The target is the DNA-binding transcriptional regulator BolA, from Rhodospirillales.

Target sequence: MQVRKSLEKKLKNAFQPTWFQVLNESNMHNVPPNSESHFKVIVVSAAFNKKSRIERHQMINAILKEELEGSIHALSIQAHTIEEWSQRSGKIIGSPNCVGK

Starting nanobody, numbered sequentially along the chain: QVQLVESGGGLVQPGGSLRLSCAASGSDFSTTNKGWYRQAPGKQRELVAHIGIFDVTIYADSVKGRFTISRDNAKNTVYLQMNSLKPEDTAVYYCNEVKYFDIDTRTPVDDEDTSWGQGTQVTVSS

The two are predicted to dock like this:
């Protein structure tokens, strides 16, 4: 819980996200119970506008450097712009239906 | 020893414009959040504009569309362009630098790394 809260605070402060989620995935790995060593982060922010996927990962890694050098063994990153995230809600994601609405 | 020095305040007529500047020294400028706050007599200090380390901006509802925050990392300077000024914008404006900003309360997280300028007076009057 302490590592998760630190990640949440740092991501919120650095990226001012419209939406984000920090998931402790340590239970999916061979680690002691209550470990905080494996995380997935999802961050939706205007900070990623005109940034490549690599640049977005670098931005998040830099913000979380202390945790990645310490307690976190693995970090999975999903970094989206607000527009990209809106498109994932199903309005314009994928091929259009045959019926033009 | 971070020092923040505001400038650009003054007296202006309603509808006019001002550009505030905040020069920082002793700061790790590019890795901290910046903001402009204001305090009118008898009122609490309130957020006017915020710019994050990756340039995400947040504005008070009362100034949206009229004010623009920006920064120049090469000059260690934060700006507030204020257009279409109204008498209710009259206040002392403070520049702020902080490592952590609480987006939910729209306030800096008060700790050892929070820095404030001395303020610059903006007066909007006929």

Every structure and binding outcome here is computed, and none has been measured.

Q: In the starting design, the first reference, binder Phe54 in CDR2 rests against target Ala14, Phe15, Ala47, Met59 and Ile63, while binder Val56 meets target Gln16, Ala46 and Ala47. What happens with F54W and V56I together?

A: The variant is far less likely to bind, by the model, and has no reliable placement on the target. Both changes add bulk, which may crowd a largely hydrophobic patch, but this trial cannot separate their effects.

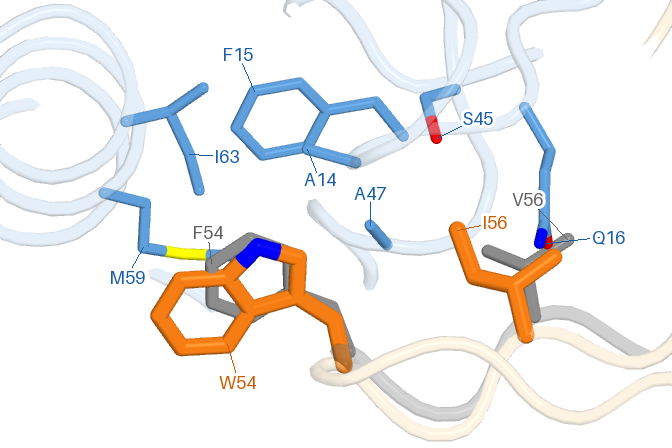
F54W and V56I near target Ala14, Phe15, Gln16, Ala47, Met59 and Ile63, with old side chains in gray, new ones in orange and target residues in blue. Only one of the repeated predictions is pictured each time, with dashes for its possible hydrogen bonds; some don't hold up in repeat predictions, and the text doesn't count them.

Q: How does F54L fare, putting leucine in place of the binder ring that lies against target Phe15, Met59 and their neighbors?

A: It scores below the reference, and its position on the target is uncertain. Leucine is still hydrophobic, but it is smaller and lacks a flat face, so it probably covers the patch less completely.

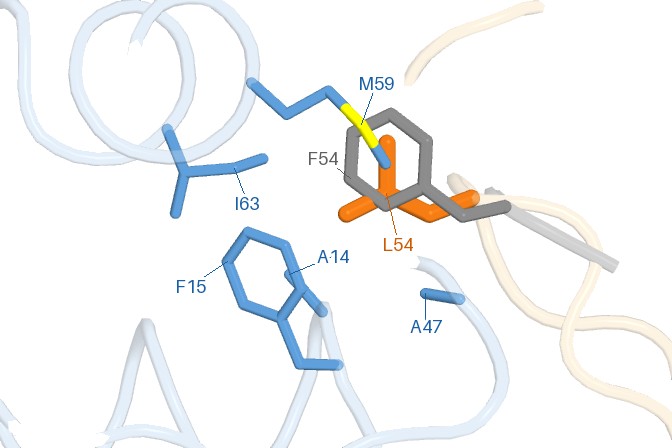
F54L with target Ala14, Phe15, Ala47, Met59 and Ile63.

Q: What does F54M do at that same hydrophobic contact?

A: This is a predicted loss, with no dependable binding arrangement. Methionine can bend to suit many pockets, but it pays a price for being held still, and it may be a poor substitute for a rigid ring here.

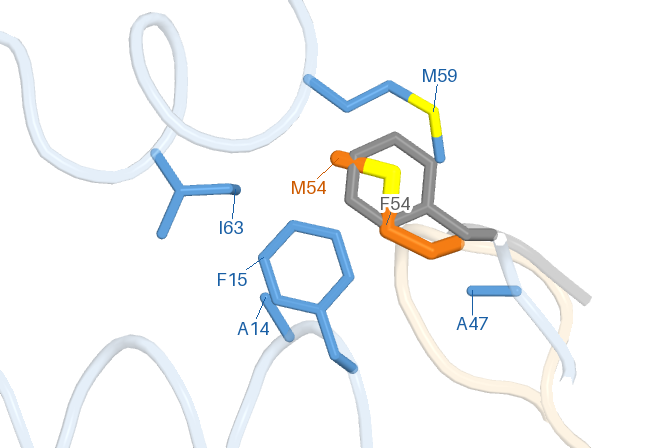
F54M beside target Ala14, Phe15, Ala47, Met59 and Ile63.

Q: Binder Gly52 only grazes target Gln16, and binder Ile103 in CDR3 leans on target Lys12 and Gln16. What comes of G52R with I103L?

A: The pair comes out far behind in the prediction, and the model cannot place it with confidence. A long, charged arginine may not fit where glycine sat, and leucine branches differently from isoleucine. Either change could be responsible.

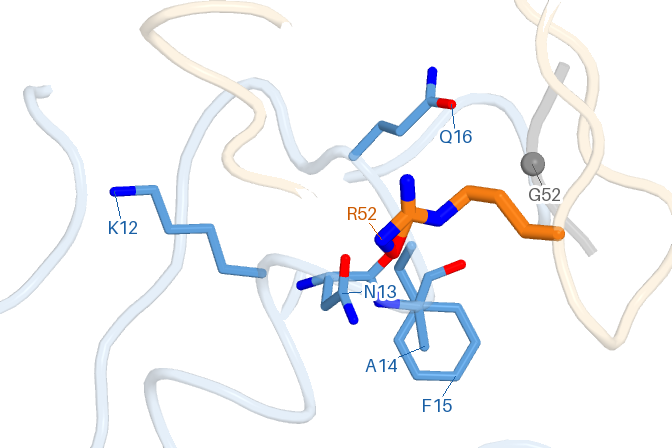
G52R with target residues Lys12 through Gln16.

Q: Binder Tyr100 lies against target Lys9 and Asn13, both in a helix. What is the effect of Y100L?

A: The variant is expected to be a weaker binder, and no trustworthy complex emerges. A tyrosine ring offers a broad surface to the hydrocarbon stretch of a lysine, and its hydroxyl suits polar surroundings. Leucine probably matches this site less well.

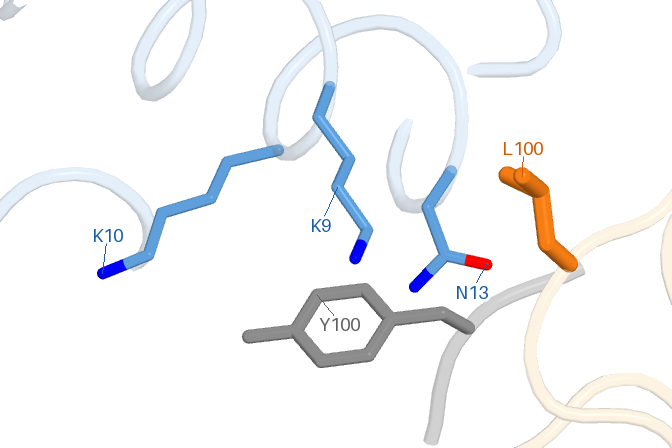
Y100L near target Lys9, Lys10 and Asn13.

Q: Back at binder Phe54 and the patch around target Phe15 and Ile63, how does F54I compare?

A: It scores far below the reference, without a settled pose. Isoleucine branches right next to the backbone and has a shorter reach than phenylalanine. Together with leucine and methionine, it suggests that this site needs a particular shape as well as hydrophobicity.

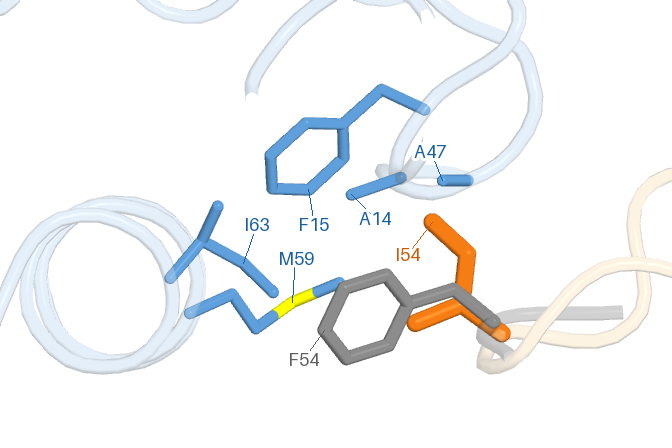
F54I, laid onto the earlier design's pose, with target Ala14, Phe15, Ala47, Met59 and Ile63.

Q: And F54Q, which offers an amide to the target residues that binder Phe54 covers?

A: The predicted loss is large, and the binding geometry is left unresolved. Glutamine gives up the ring and brings a polar group to nonpolar side chains, where it would probably struggle to find hydrogen-bond partners.

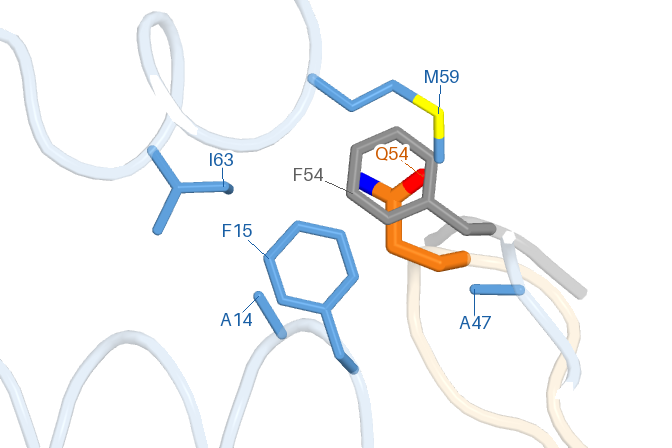
F54Q among target Ala14, Phe15, Ala47, Met59 and Ile63.

Q: Binder Phe101 in CDR3 makes only faint contact with target Asn13. What follows from F101W?

A: The variant is more likely to bind, by the model, and becomes the reference. Trp101 rests against target Gln16 and forms a hydrogen bond to Asn13 involving the backbone. Elsewhere, binder Asn33 gains a hydrogen bond to target Asn13, binder Lys99 gains a backbone one to the same residue, and binder Asp102 forms a salt bridge with target Lys12. Binder Phe54 loses touch with target Ala47. The larger ring may seat CDR3 so that its polar neighbors reach their partners.

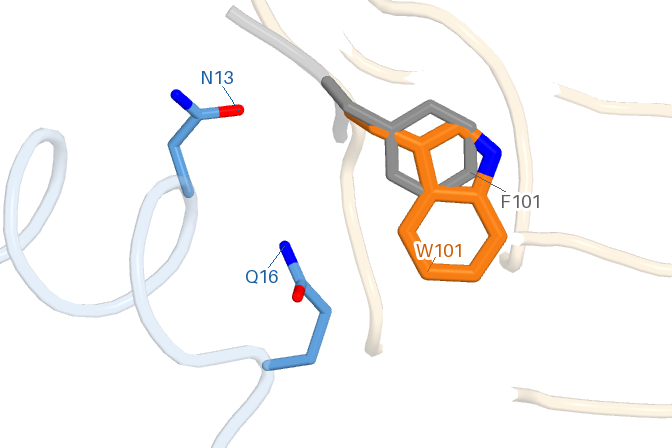
F101W with target Asn13 and Gln16.

Q: With Trp101 now in place, what does I53W do to the CDR2 residue that sits against target Ala14?

A: It is expected to be a much weaker binder, and the model finds no convincing way to dock it. Position 53 adjoins binder Phe54, so a bulky ring here may clash with the target or disturb that neighbor's fit.

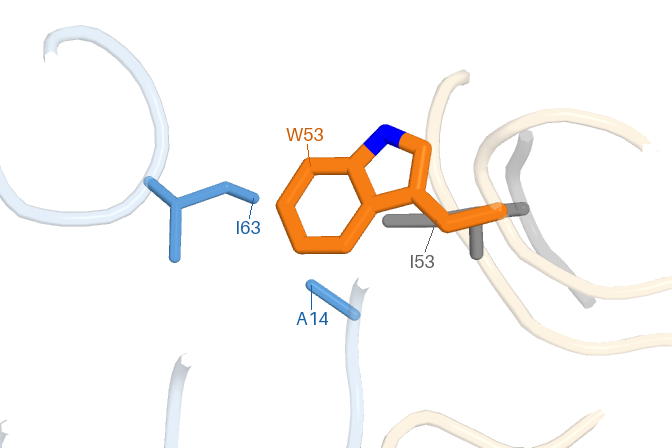
I53W near target Ala14 and Ile63.

Q: In this reference, binder Phe54 contacts target Ala14, Phe15, Met59 and Ile63. How does F54W do by itself?

A: It comes out far behind in the prediction. Trp54 keeps target Ala14, Phe15 and Met59 and reaches Ala47, but loses Ile63. That modest exchange hardly explains the size of the loss. Since smaller side chains also fall short, the patch seems closely matched to phenylalanine.

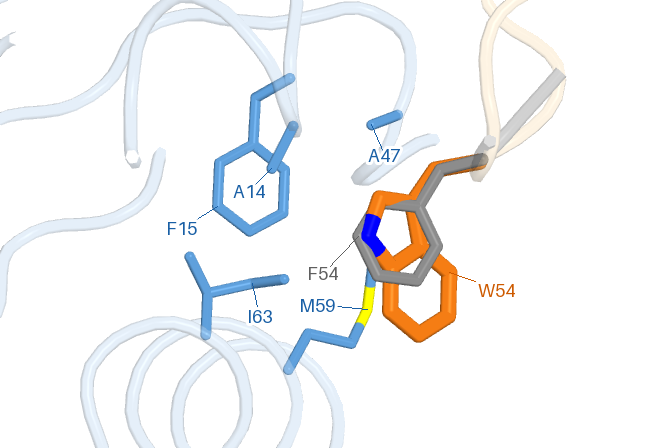
F54W against target Ala14, Phe15, Ala47, Met59 and Ile63.

Q: What about V56I alone, where the binder's valine touches target Gln16, Ala46 and Ala47?

A: The variant scores below the reference. Ile56 retains target Gln16 and Ala47 but not Ala46. Binder His50 gains a hydrogen bond to Gln16, while binder Ile58 and Trp101 both lose their packing against it. The extra carbon appears to upset the arrangement around this target glutamine, at a cost the new bond does not repay.

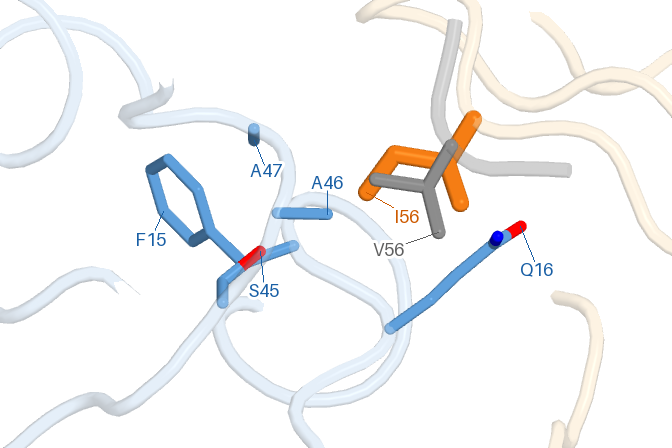
V56I with target Phe15, Gln16, Ser45, Ala46 and Ala47.

Q: How does V56A fare, shortening the binder side chain that meets target Gln16, Ala46 and Ala47?

A: It brings a large predicted loss and no reliable pose. Alanine is probably too short to span these residues. With isoleucine also behind, valine looks like the best fit of the sizes tried.

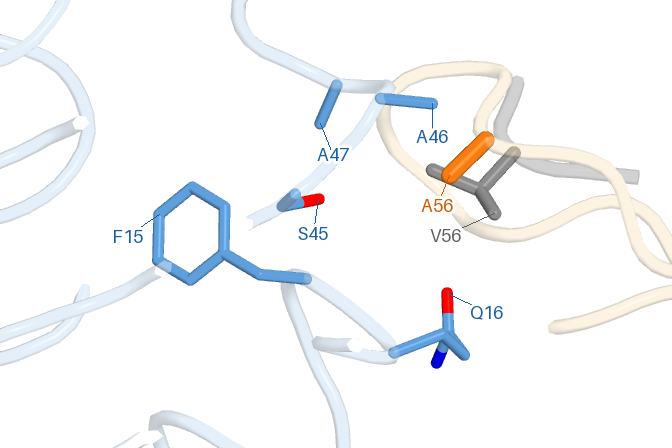
V56A beside target Phe15, Gln16, Ser45, Ala46 and Ala47.

Q: Binder Phe54 covers the target's hydrophobic patch, and binder Asp104 forms a salt bridge with target Lys12. What happens with F54Q and D104E?

A: By the model, this variant is much less likely to bind, and where it would sit is unclear. F54Q alone caused a large predicted loss in the starting design and could suffice here. Little can be concluded about glutamate, which keeps the charge on a longer side chain.

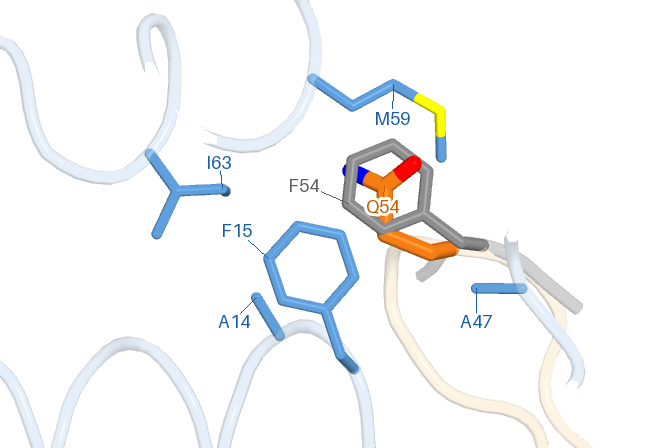
F54Q with target Ala14, Phe15, Ala47, Met59 and Ile63.

Q: Binder Ile53 touches target Ala14, while binder Trp101 packs against target Gln16 and has a backbone hydrogen bond with Asn13. What results from I53Y and W101Q?

A: The pair scores far below the reference, with no credible placement. Tyrosine may crowd position 53, as tryptophan seemed to, and glutamine removes the broad ring at 101. The trial does not show how much each contributes.

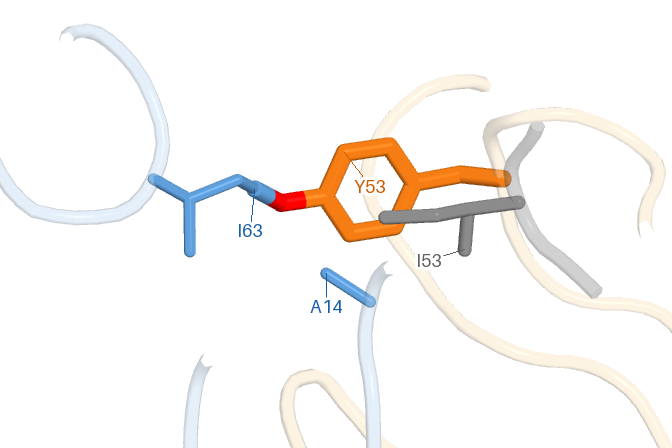
I53Y near target Ala14 and Ile63.

Q: Binder Thr57 has no lasting contact with the target, and binder Ile103 lies against target Lys12 and Gln16. What do T57A and I103V do together?

A: They give a predicted gain, and both are carried forward in the new reference. Ala57 still makes no stable contact, Val103 keeps the same target partners, and binder Ile58 loses its contact with target Gln16. The contacts do not explain the improvement, and neither change can be credited alone.

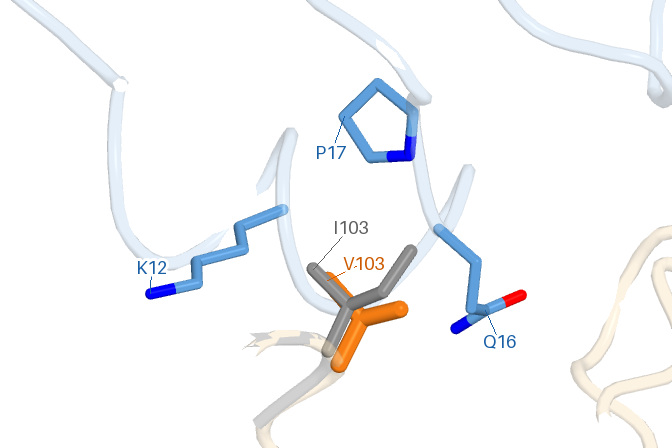
I103V with target Lys12, Gln16 and Pro17.

Q: Binder Trp101 engages target Asn13 and Gln16, and binder Val103 rests on target Lys12 and Gln16. How does the combination of W101L and V103Q compare?

A: It is expected to be a weaker binder. Leu101 keeps the backbone hydrogen bond with target Asn13 but lets go of Gln16, and Gln103 only brushes Lys12 and Gln16. Binder Ile58 regains target Gln16, but binder Lys99 loses its bond to Asn13, and binder Asp102 and Asp104 both lose their salt bridges to Lys12. The nonpolar side chains at 101 and 103 may help hold the loop's charges in position, though their separate roles are unresolved.

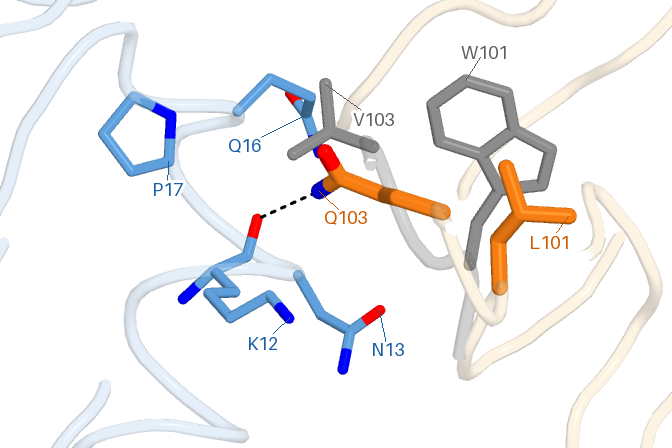
W101L and V103Q with target Lys12, Asn13, Gln16 and Pro17.

Q: Binder Asp102 pairs its negative charge with target Lys12. What is the effect of D102T?

A: The variant falls far behind in the prediction. Thr102 makes no sustained contact with the target, and binder Val103 comes away from target Lys12 and Gln16, although binder Ile58 regains Gln16. A neutral threonine cannot form the salt bridge, which probably helps anchor this stretch of CDR3.

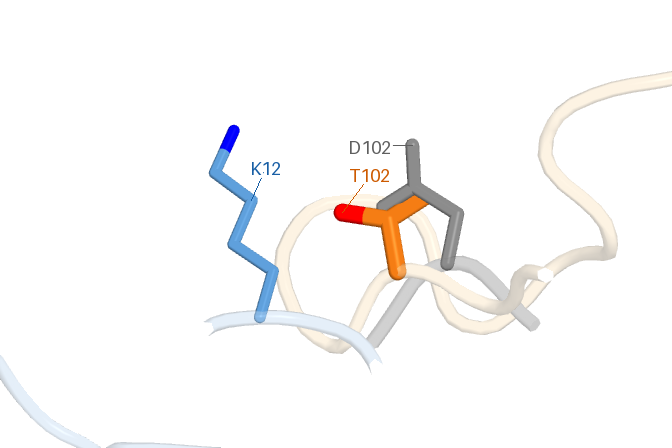
D102T with target Lys12.

Q: Binder Val98, near the start of CDR3, has no persistent contact with the target. What does V98P do?

A: It comes out ahead in the prediction and becomes the reference. Pro98 makes no steady contact either. Binder Asn33 gains a hydrogen bond to the backbone of target Asn13, and binder His50 and Ile58 pack against target Gln16. Meanwhile, the binder loses contacts from Ile53 to target Ala14, from Lys99 to Asn13 and from Val103 to Lys12. Proline restricts the backbone, so it may act indirectly by favoring a loop shape that suits the target.

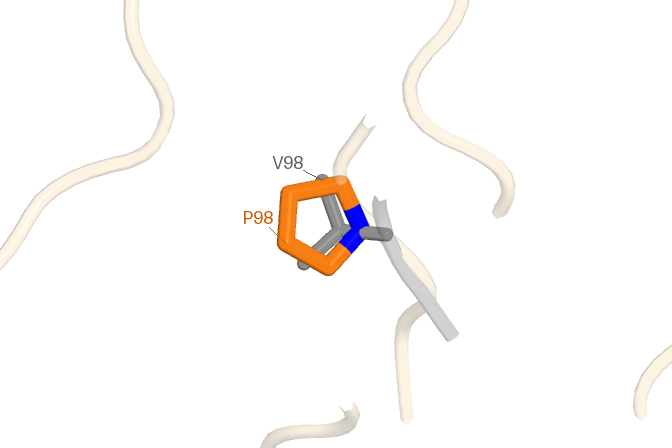
V98P, with no target residue close enough to be drawn.

The best design overall carries T57A, V98P, F101W and I103V. It scores far above the starting design, and its interface is predicted with confidence.

Final sequence: QVQLVESGGGLVQPGGSLRLSCAASGSDFSTTNKGWYRQAPGKQRELVAHIGIFDVAIYADSVKGRFTISRDNAKNTVYLQMNSLKPEDTAVYYCNEPKYWDVDTRTPVDDEDTSWGQGTQVTVSS

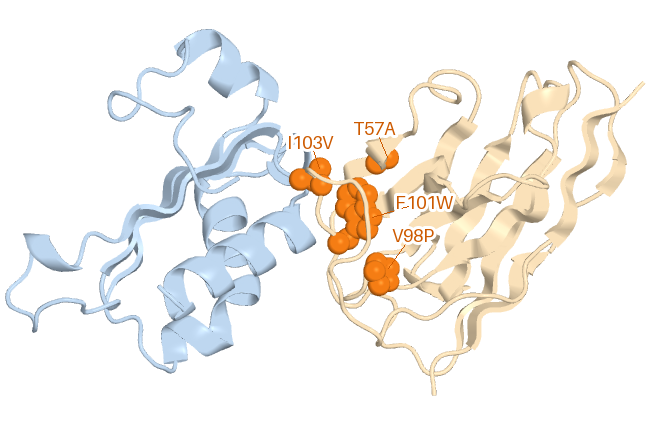
The whole final complex, with the target in pale blue, the binder in pale orange and the side chains that differ from the start as orange spheres.

On the target's hydrophobic patch of Ala14, Phe15, Ala47, Met59 and Ile63, the predictions favor phenylalanine at binder position 54, ahead of every aliphatic, polar or larger aromatic replacement tried. Beside it, they favor valine at 56, against target Gln16, Ala46 and Ala47.

Along the target's more polar stretch, they favor aromatic rings supported by hydrogen bonds and negative charge. Binder Tyr100 covers target Lys9 and Asn13, and binder Asn33 and Trp101 form hydrogen bonds with Asn13. Target Gln16 is surrounded by binder His50, Val56, Ile58, Trp101 and Val103. Target Lys12 pairs with binder Asp102 and Asp104, with the clearest evidence for the aspartate at 102. Proline at 98 is favored too, probably for loop shape.

The predictions argue against replacing Phe54 or Tyr100, resizing Val56, putting a large ring at 53 or removing the charge at 102. Arginine at 52, leucine or glutamine at 101 and leucine or glutamine at 103 also call for caution, although each is tested only alongside another change.